# Reading a Binder Interface, One Swap at a Time

The target is a glycosyltransferase from Bacteroidota, possibly one domain of the full protein.

Target sequence: MQHISDNIQFSVLMPVYNQASFIRRAIASLMMQTYPCFELIIINDGSTDCTEQFITDYLEDKRVAYIKNETNQGLGQALNRGIDAAKYPYIAYLPCV

Starting binder, the first baseline: MRIFYVGLDRERGTAEIYYLEDGELVFVERVEVGDEEIEELLILLPKAESKEEAKRKVYERFR

Predicted complex (target, then binder):
């Protein structure tokens, strides 16, 4: 059986707004449920809680990219920023819940 | 929650929808989508709880 990971790379988009309580679990579930050939693009949509501080813990991982809106612009705009930044043609939306 | 992956062919204006099961991509559906419809497709898919629901939602929206 050939791993799909050898030839396919995913861009996983995770927009987040005031989700400090859930963001570590959301990232962990991706790391456990997929093979290593992905990028995670976190779009912080103007969070006002501790969300950004938790995001910074992951930025040393080279698979993680970070985009920040200065104020909340809404899910659609945040996703479109992620779509525009995606490196790979296989794209997923991962809700932070 | 099941993650759906959208494989884009922007030159053809098509998207192929998959999910991962036991390390393998499982095909769900193929749709014609323009660049401005990709966001809408991505928002739609996590609302589905099954392959069959995902196919229905995509068909109803994109035909």
């Amino acid at each position: 059986m050939q791993h799909i990971s050898d030839n396919i790379q995913f861009s996983v988009l995770m927009p987040v707004y005031n989700q400090a309580s859930f963001i570590r679990r959301a990232i962990a579930s991706l790391m456990m449920q997929t093979y290593p050939c992905f990028e995670l693009i976190i779009i912080n949509d103007g969070s006002t809680d501790c969300t950004e501080q938790f995001i910074t813990d992951y930025l040393e991982d080279k698979r993680v990219a970070y985009i920040k809106n200065e104020t909340n612009q809404g899910l659609g705009q945040a996703l479109n920023r992620g779509i525009d930044a995606a490196k790979y043609p296989y794209i997923a939306y991962l809700p932070c819940v | 929650m099941r993650i759906f992956y959208v494989g884009l062919d922007r030159e053809r204006g098509t998207a192929e929808i998959y999910y991962l099961e036991d390390g393998e991509l499982v095909f769900v559906e193929r749709v014609e989508v323009g660049d401005e419809e990709i966001e809408e497709l991505l928002i739609l898919l996590p609302k589905a709880e099954s392959k069959e629901e995902a196919k229905r939602k995509v068909y109803e929206r994109f035909r």

Nothing here was measured in a lab: the structures are computed, and each effect is called from how a structure prediction model scored the interface.

## 1. I3V/F4L/R10F

Problem: In the binder's loops, Ile3 rests against the target's Leu94, Phe4 lightly meets Ile91 and Ala92, and Arg10 grazes Ile83. What happens if they become Val, Leu and Phe?

Solution: Predicted affinity decreases sharply. The model finds no reliable placement for this variant, so there are no new contacts to read and no way to say which swap matters most. The baseline stays as it was.

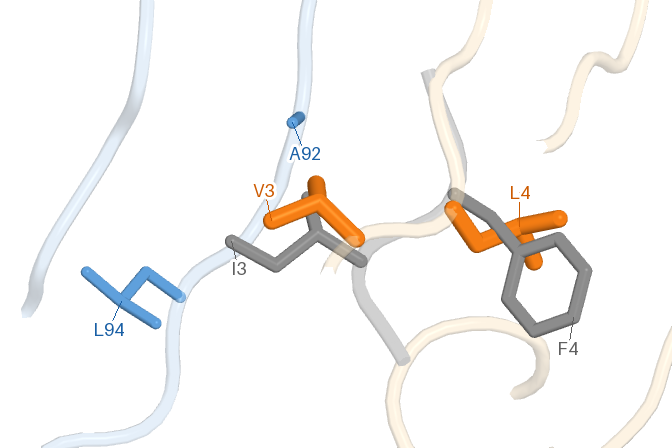
Close-up of I3V and F4L laid onto the earlier design's pose, with the old side chains gray, the new ones orange, and the target's Ala92 and Leu94 blue. These views use one predicted model apiece and draw its polar contacts as dashes; the description keeps to bonds found in a majority of the models.

## 2. M1P/V6A

Problem: Binder Met1, in a loop, touches the target's Pro95. Val6, on the first strand, forms a backbone-to-backbone hydrogen bond with Ile91. What do Pro1 and Ala6 do?

Solution: Predicted binding is improved. Pro1 has no steady contact, and binder Leu42 loses its contact with the target's Ala92, yet the bond to Ile91 remains. That bond likely survives because it doesn't depend on the side chain. The contacts don't explain the gain itself. Both swaps join the baseline.

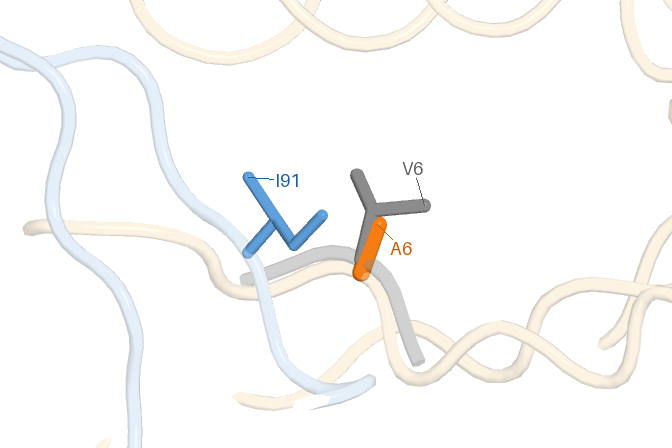
Close-up of V6A beside the target's Ile91.

## 3. L25F/I43T/P46I

Problem: Binder Leu25, on the third strand, touches the target's Ile4, Ile8 and Phe10. On the helix, Ile43 covers Leu75 and Leu79, while Pro46 meets Tyr93 and Pro95. Could Phe, Thr and Ile serve there?

Solution: This variant is predicted to weaken binding greatly. Phe25 reaches Tyr35 but loses Ile8, Thr43 only brushes Leu79 and Tyr93, and Ile46 keeps Tyr93 alone. Binder Glu39 also loses its hydrogen bond to Asn80. Thr's small, polar side chain probably covers the leucines less well, though the three swaps can't be separated. The baseline is unchanged.

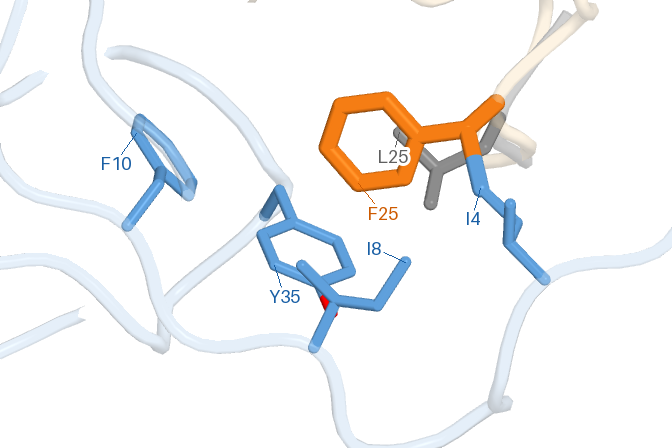
Close-up of L25F with the target's Ile4, Ile8, Phe10 and Tyr35.

## 4. L20Y/E39S/I43L

Problem: Binder Leu20, on the second strand, touches the target's Tyr35. On the helix, Glu39 meets Gly76 and hydrogen-bonds to Asn80, and Ile43 sits on Leu75 and Leu79. What if they become Tyr, Ser and Leu?

Solution: The trio is expected to hurt binding badly. No trustworthy pose emerges, so the contacts can't say why, even though I43L keeps a greasy side chain. The baseline holds.

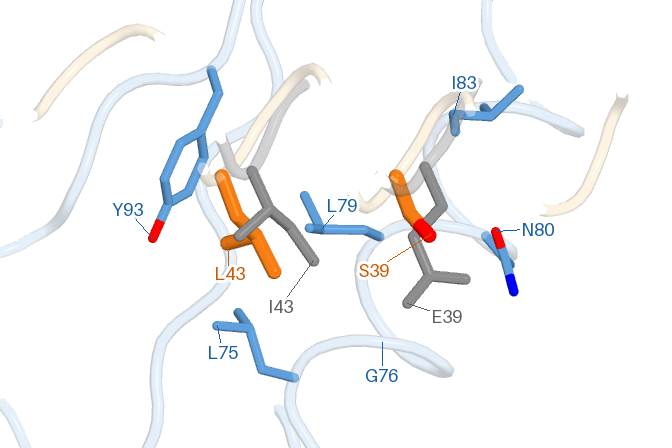
Close-up of E39S and I43L with the target's Leu75, Gly76, Leu79, Asn80, Ile83 and Tyr93.

## 5. A6L/I38L

Problem: Binder Ala6 holds its backbone bond to the target's Ile91, and Ile38, on the helix, touches Ile83. Does a larger residue at 6, with Leu at 38, add anything?

Solution: Predicted binding is greatly reduced. Both original contacts survive, and binder Leu42 even gains Ala92 and Tyr93, so the listed contacts don't explain the drop. Leu6 may be too bulky for its surroundings, but I38L came with it. Neither swap is kept.

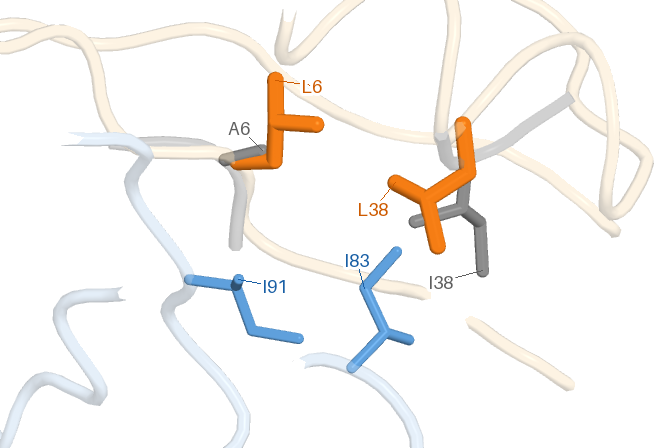
Close-up of A6L and I38L with the target's Ile83 and Ile91.

## 6. Y5F/A6L/F27Q

Problem: On the binder's first strand, Tyr5 touches the target's Phe10 and Ala92, next to Ala6 with its bond to Ile91. Phe27, on the third strand, has no steady target contact. What follows from Phe5, Leu6 and Gln27?

Solution: A large loss of affinity is predicted. The model can't place the variant dependably, so the blame can't be divided among the three. The baseline carries on unaltered.

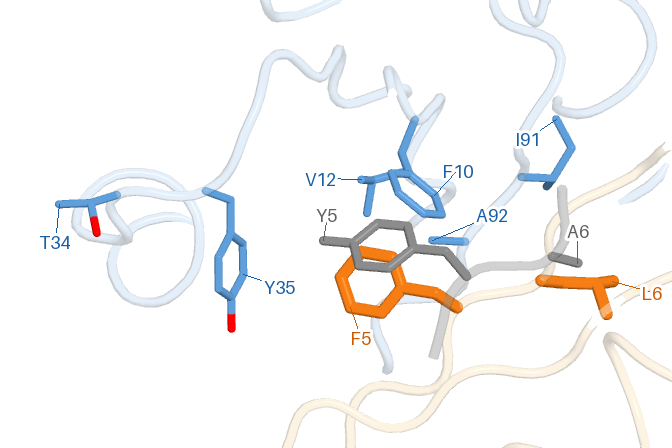
Close-up of Y5F and A6L with the target's Phe10, Val12, Thr34, Tyr35, Ile91 and Ala92.

## 7. L8V/E39L

Problem: Binder Leu8, on the first strand, has a backbone bond to the target's Pro89 and touches Ile91. Glu39 meets Gly76 and Asn80, with a hydrogen bond to Asn80. Are Val8 and Leu39 good replacements?

Solution: The pair is predicted to weaken binding by a wide margin. Val8 merely grazes Pro89, while Leu39 trades Asn80 for Leu79. The shorter Val may reach less well, but the result belongs to both swaps. The baseline remains.

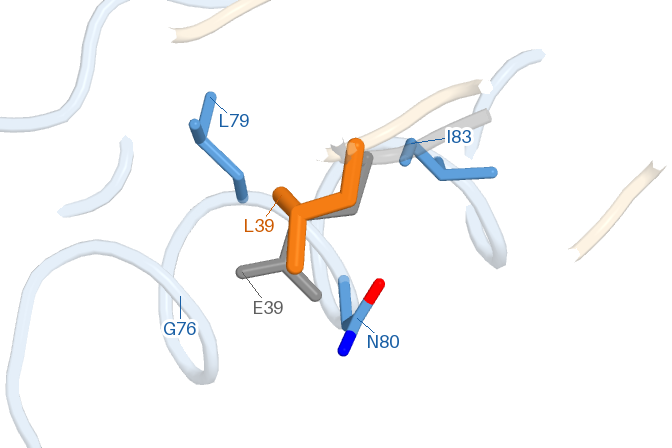
Close-up of E39L with the target's Gly76, Leu79, Asn80 and Ile83.

## 8. L20E/E39A/I43A

Problem: Binder Leu20 touches the target's Tyr35, Glu39 is bonded to Asn80, and Ile43 covers Leu75 and Leu79. What if the first becomes charged and the other two shrink to Ala?

Solution: Predicted affinity decreases. Glu20 now lies against Ile4, and both alanines make only light contact. Binder Gly23 gains backbone hydrogen bonds to His3 and Ile4, and Glu24 touches His3, but this doesn't rescue the variant. The alanines are probably too short to cover the target's helices well. The baseline is retained.

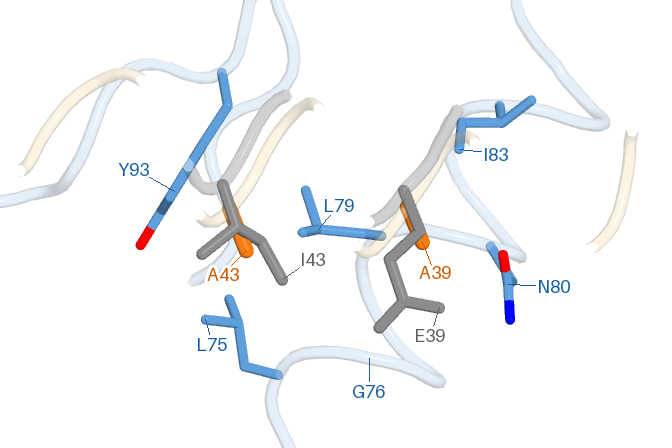
Close-up of E39A and I43A with the target's Leu75, Gly76, Leu79, Asn80, Ile83 and Tyr93.

## 9. Y18F/F27L

Problem: Binder Tyr18, on the second strand, touches the target's Tyr90; Phe27 has no steady target contact. What do Phe18 and Leu27 change?

Solution: This variant is expected to hurt binding severely. Phe18 still touches Tyr90 and Leu27 still touches nothing steadily, but the whole pose shifts and binder Glu39 loses its contact with Asn80. The contacts don't show which swap causes the shift. Neither is adopted.

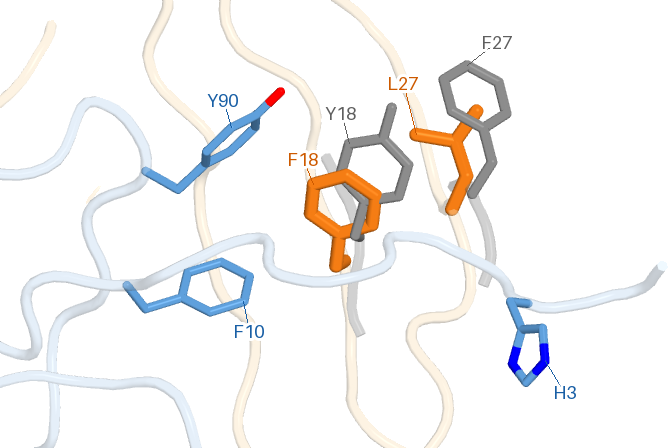
Close-up of Y18F and F27L with the target's His3, Phe10 and Tyr90.

## 10. G7R/L20F/E39P

Problem: Binder Gly7, on the first strand, skims the target's Pro89 and Tyr90. Leu20 touches Tyr35, and Glu39 meets Gly76 and bonds to Asn80. What would Arg, Phe and Pro do?

Solution: The trio is predicted to strengthen binding. Arg7 rests on Pro89 and Tyr90 and hydrogen-bonds to Tyr90; Phe20 covers Phe10 as well as Tyr35; Pro39 touches Leu79 but gives up the Asn80 bond. Binder Tyr5 gains Tyr90, and Arg10 forms a salt bridge with Asp84. Larger side chains at 7 and 20 likely add contact, though no single swap earns the credit. All three join the baseline.

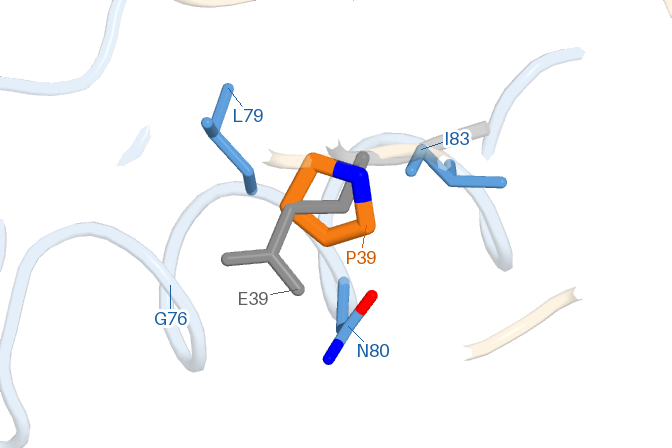
Close-up of E39P with the target's Gly76, Leu79, Asn80 and Ile83.

## 11. F4A/L25P/I43E

Problem: Binder Phe4 lightly meets the target's Ile91 and Ala92, Leu25 touches Phe10 and Tyr90, and Ile43 covers Leu75, Leu79 and Tyr93. What happens with Ala, Pro and Glu?

Solution: Predicted binding is much reduced. Ala4 has no steady contact, Pro25 only skims Ile8, and Glu43 loses Leu79. Binder Tyr18 also lets go of Tyr90. A charged Glu probably suits the greasy patch at 43 poorly, but it's one of three changes. The baseline stands.

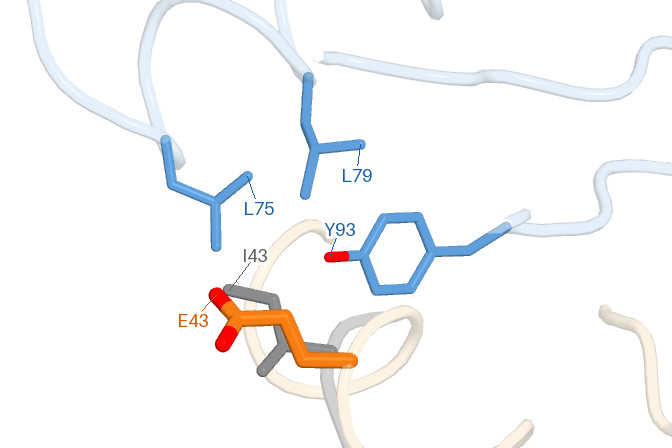
Close-up of I43E with the target's Leu75, Leu79 and Tyr93.

## 12. E32P/I43E

Problem: Binder Glu32, on the third strand, has no steady target contact, while Ile43 covers the target's Leu75, Leu79 and Tyr93. How does Glu43 fare when paired with Pro32?

Solution: The pair is predicted to weaken binding. Glu43 keeps the two leucines but loses Tyr93, and binder Arg10 loses its salt bridge with Asp84. Charge against a greasy patch is again a plausible cost, with E32P's share unknown. Neither swap is carried forward.

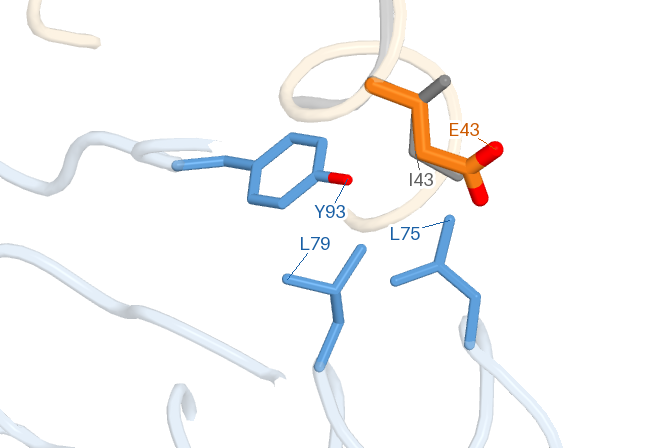
Close-up of I43E, paired here with E32P, beside the target's Leu75, Leu79 and Tyr93.

## 13. Y5W/P39L

Problem: Binder Tyr5 touches the target's Phe10, Tyr90 and Ala92, and Pro39 touches Leu79. Do the larger Trp5 and a Leu39 bring more?

Solution: Predicted affinity is about the same. Trp5 adds Val12 and Ile91, and Leu39 adds Gly76 and Asn80, but binder Leu8 loses Ile91 and Ile38 loses Ile83. Gains and losses may simply offset each other. The baseline is kept.

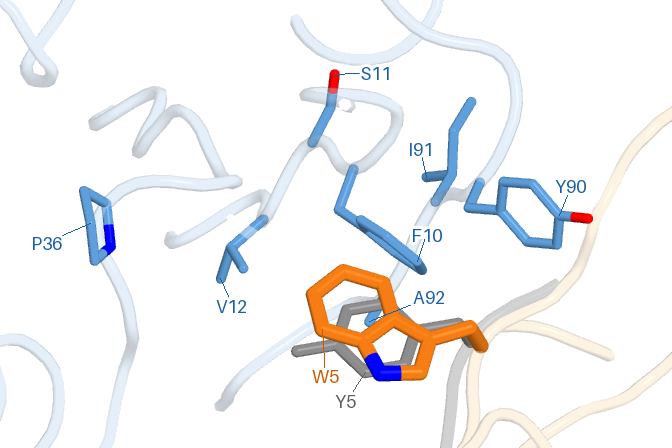
Close-up of Y5W with the target's Phe10, Ser11, Val12, Pro36, Tyr90, Ile91 and Ala92.

## 14. I3F/P46G

Problem: Binder Ile3 lightly meets the target's Leu30, Gln33 and Ala92, and Pro46 touches Tyr93 and Pro95. What if a ring arrives at 3 while 46 loses its side chain?

Solution: Predicted binding is essentially unchanged. Phe3 settles on Val12, Leu30, Ala92 and Leu94, while Gly46 only skims its old partners. Binder Tyr5 gains Ile91, but Leu8 loses both its Pro89 backbone bond and its Ile91 contact. Phe3's added contact may balance these losses. The baseline stays put.

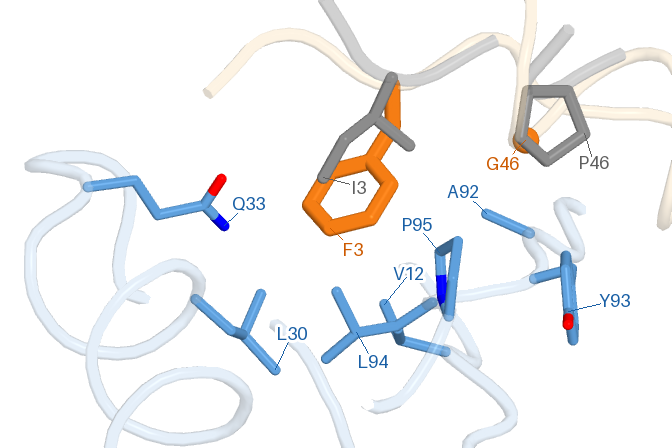
Close-up of I3F and P46G with the target's Val12, Leu30, Gln33, Ala92, Tyr93, Leu94 and Pro95.

## 15. L25P/I43E

Problem: Binder Leu25 touches the target's Phe10 and Tyr90; Ile43 covers Leu75, Leu79 and Tyr93. These two swaps appeared earlier alongside F4A. What happens without it?

Solution: Predicted affinity still decreases greatly, so F4A isn't needed for a large loss. Glu43 keeps all three contacts, but Pro25 only brushes Ile8. Binder Phe20 trades Tyr35 for Ile8 and Tyr90. Pro25's reduced contact is a likely part of the cost. The baseline is untouched.

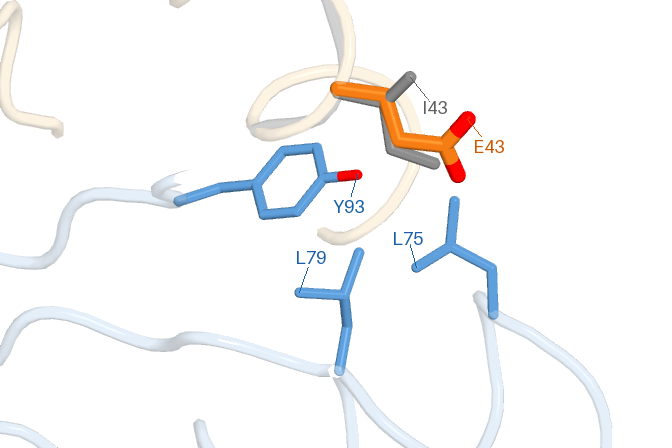
Close-up of I43E, paired here with L25P, beside the target's Leu75, Leu79 and Tyr93.

## 16. G23M/L42W

Problem: Binder Gly23, in a loop, has no steady target contact. Leu42, on the helix, touches the target's Ile83 and Ile91. Can Met23 and a bulky Trp42 fit?

Solution: The pair is expected to hurt binding heavily. The variant has no dependable pose, so its contacts can't be read. Trp may be too large at 42, but G23M isn't ruled out. Both are dropped.

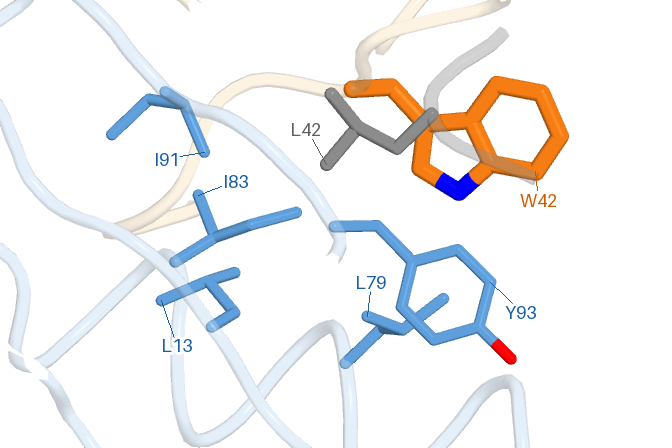
Close-up of L42W laid onto the earlier design's pose, with the target's Leu13, Leu79, Ile83, Ile91 and Tyr93.

## 17. A6G/L42H

Problem: Binder Ala6 has its backbone bond to the target's Ile91, and Leu42 touches Ile83 and Ile91. What of Gly6 and the more polar His42?

Solution: This variant is predicted to weaken binding strongly, and again the model gives no reliable placement. His is a poorer chemical match than Leu for two isoleucines, a possible factor that A6G leaves untested. The baseline persists.

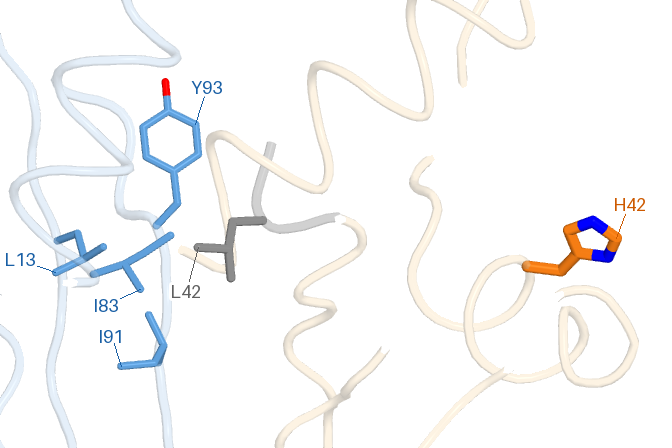
Close-up of L42H laid onto the earlier design's pose, with the target's Leu13, Ile83, Ile91 and Tyr93.

## 18. I3F/Y5F/L25P

Problem: Binder Ile3 lightly meets the target's Leu30, Gln33 and Ala92. Tyr5 touches Phe10, Tyr90 and Ala92, and Leu25 touches Phe10 and Tyr90. What do Phe, Phe and Pro achieve together?

Solution: Predicted binding falls far below the baseline's. Phe3 now meets Phe10, Phe5 keeps all of Tyr5's contacts, and Pro25 touches only Ile4. Binder Tyr18 loses Tyr90. Pro25's lost contacts may contribute, but the trio can't be untangled. No swap is retained.

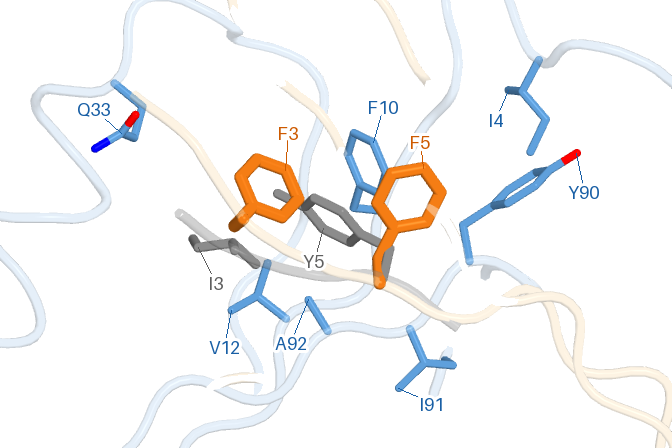
Close-up of I3F and Y5F with the target's Ile4, Phe10, Val12, Gln33, Tyr90, Ile91 and Ala92.

## 19. R7L/F20Y

Problem: Binder Arg7 touches the target's Pro89 and Tyr90 and hydrogen-bonds to Tyr90. Phe20 covers Phe10 and Tyr35. Would Leu7 and Tyr20 do as well?

Solution: Predicted affinity drops steeply. No pose is reliable enough to show new contacts. Leu can't replace Arg's polar bond to Tyr90, which may matter, but F20Y changed too. The baseline remains as it was.

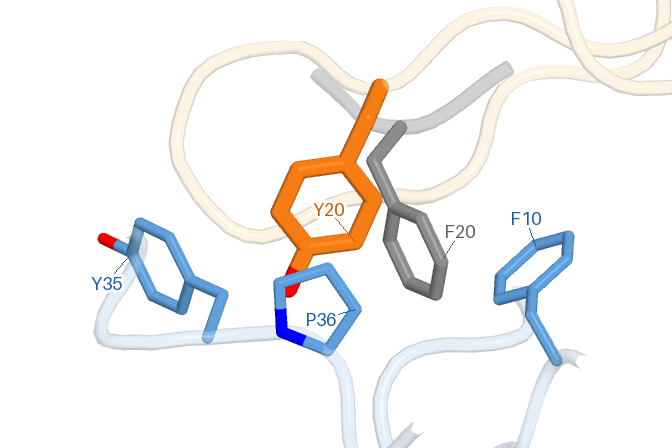
Close-up of F20Y with the target's Phe10, Tyr35 and Pro36.

## The final design

The overall best is the baseline set by G7R/L20F/E39P on top of M1P/V6A. It is predicted to bind far better than the starting design.

Final binder sequence: PRIFYARLDRERGTAEIYYFEDGELVFVERVEVGDEEIPELLILLPKAESKEEAKRKVYERFR

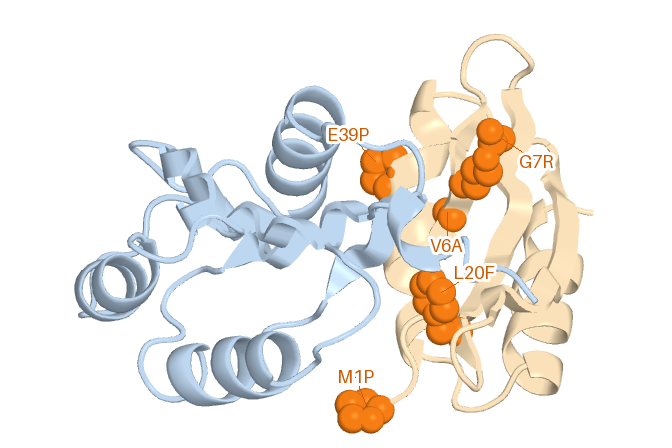
The whole final complex, with the target pale blue, the binder pale orange, and the side chains that differ from the start shown as orange spheres.

## What this target wants from a binder

The predictions favor a greasy helix face against the target's Leu75, Leu79, Ile83, Ile91 and Tyr93. Binder Ile38, Leu42 and Ile43 supply it. Keep Ile43: variants with Thr, Leu, Ala or Glu there all rank lower, always with other swaps present. Trp or His at 42 also accompanies large losses.

On the strands, aromatic side chains suit the target's Phe10, Tyr35 and Tyr90. Phe20 belongs to an improved trio, while variants with Tyr or Glu at 20 fall behind. Tyr5 and Tyr18 are sensible to keep, although Trp5 is tolerated alongside P39L. Leu25 looks important: every variant with Phe or Pro there loses heavily.

Keep position 6 small, with Ala the favored choice; Leu and Gly both appear only in much weaker variants. Its backbone bond to the target's Ile91 doesn't guarantee success. Arg7 offers contact and a hydrogen bond at Tyr90, and Arg10 can pair with the target's acidic Asp84.

Position 39 is less clear. Pro is in the best design, Leu matches it in one later pairing, and the original Glu's bond to Asn80 is dispensable in that context. The edges look more forgiving: Phe3 with Gly46 costs nothing overall.

Avoid charge at 43, proline at 25 and bulk at 6. Because every variant combined swaps, these are leanings rather than isolated effects.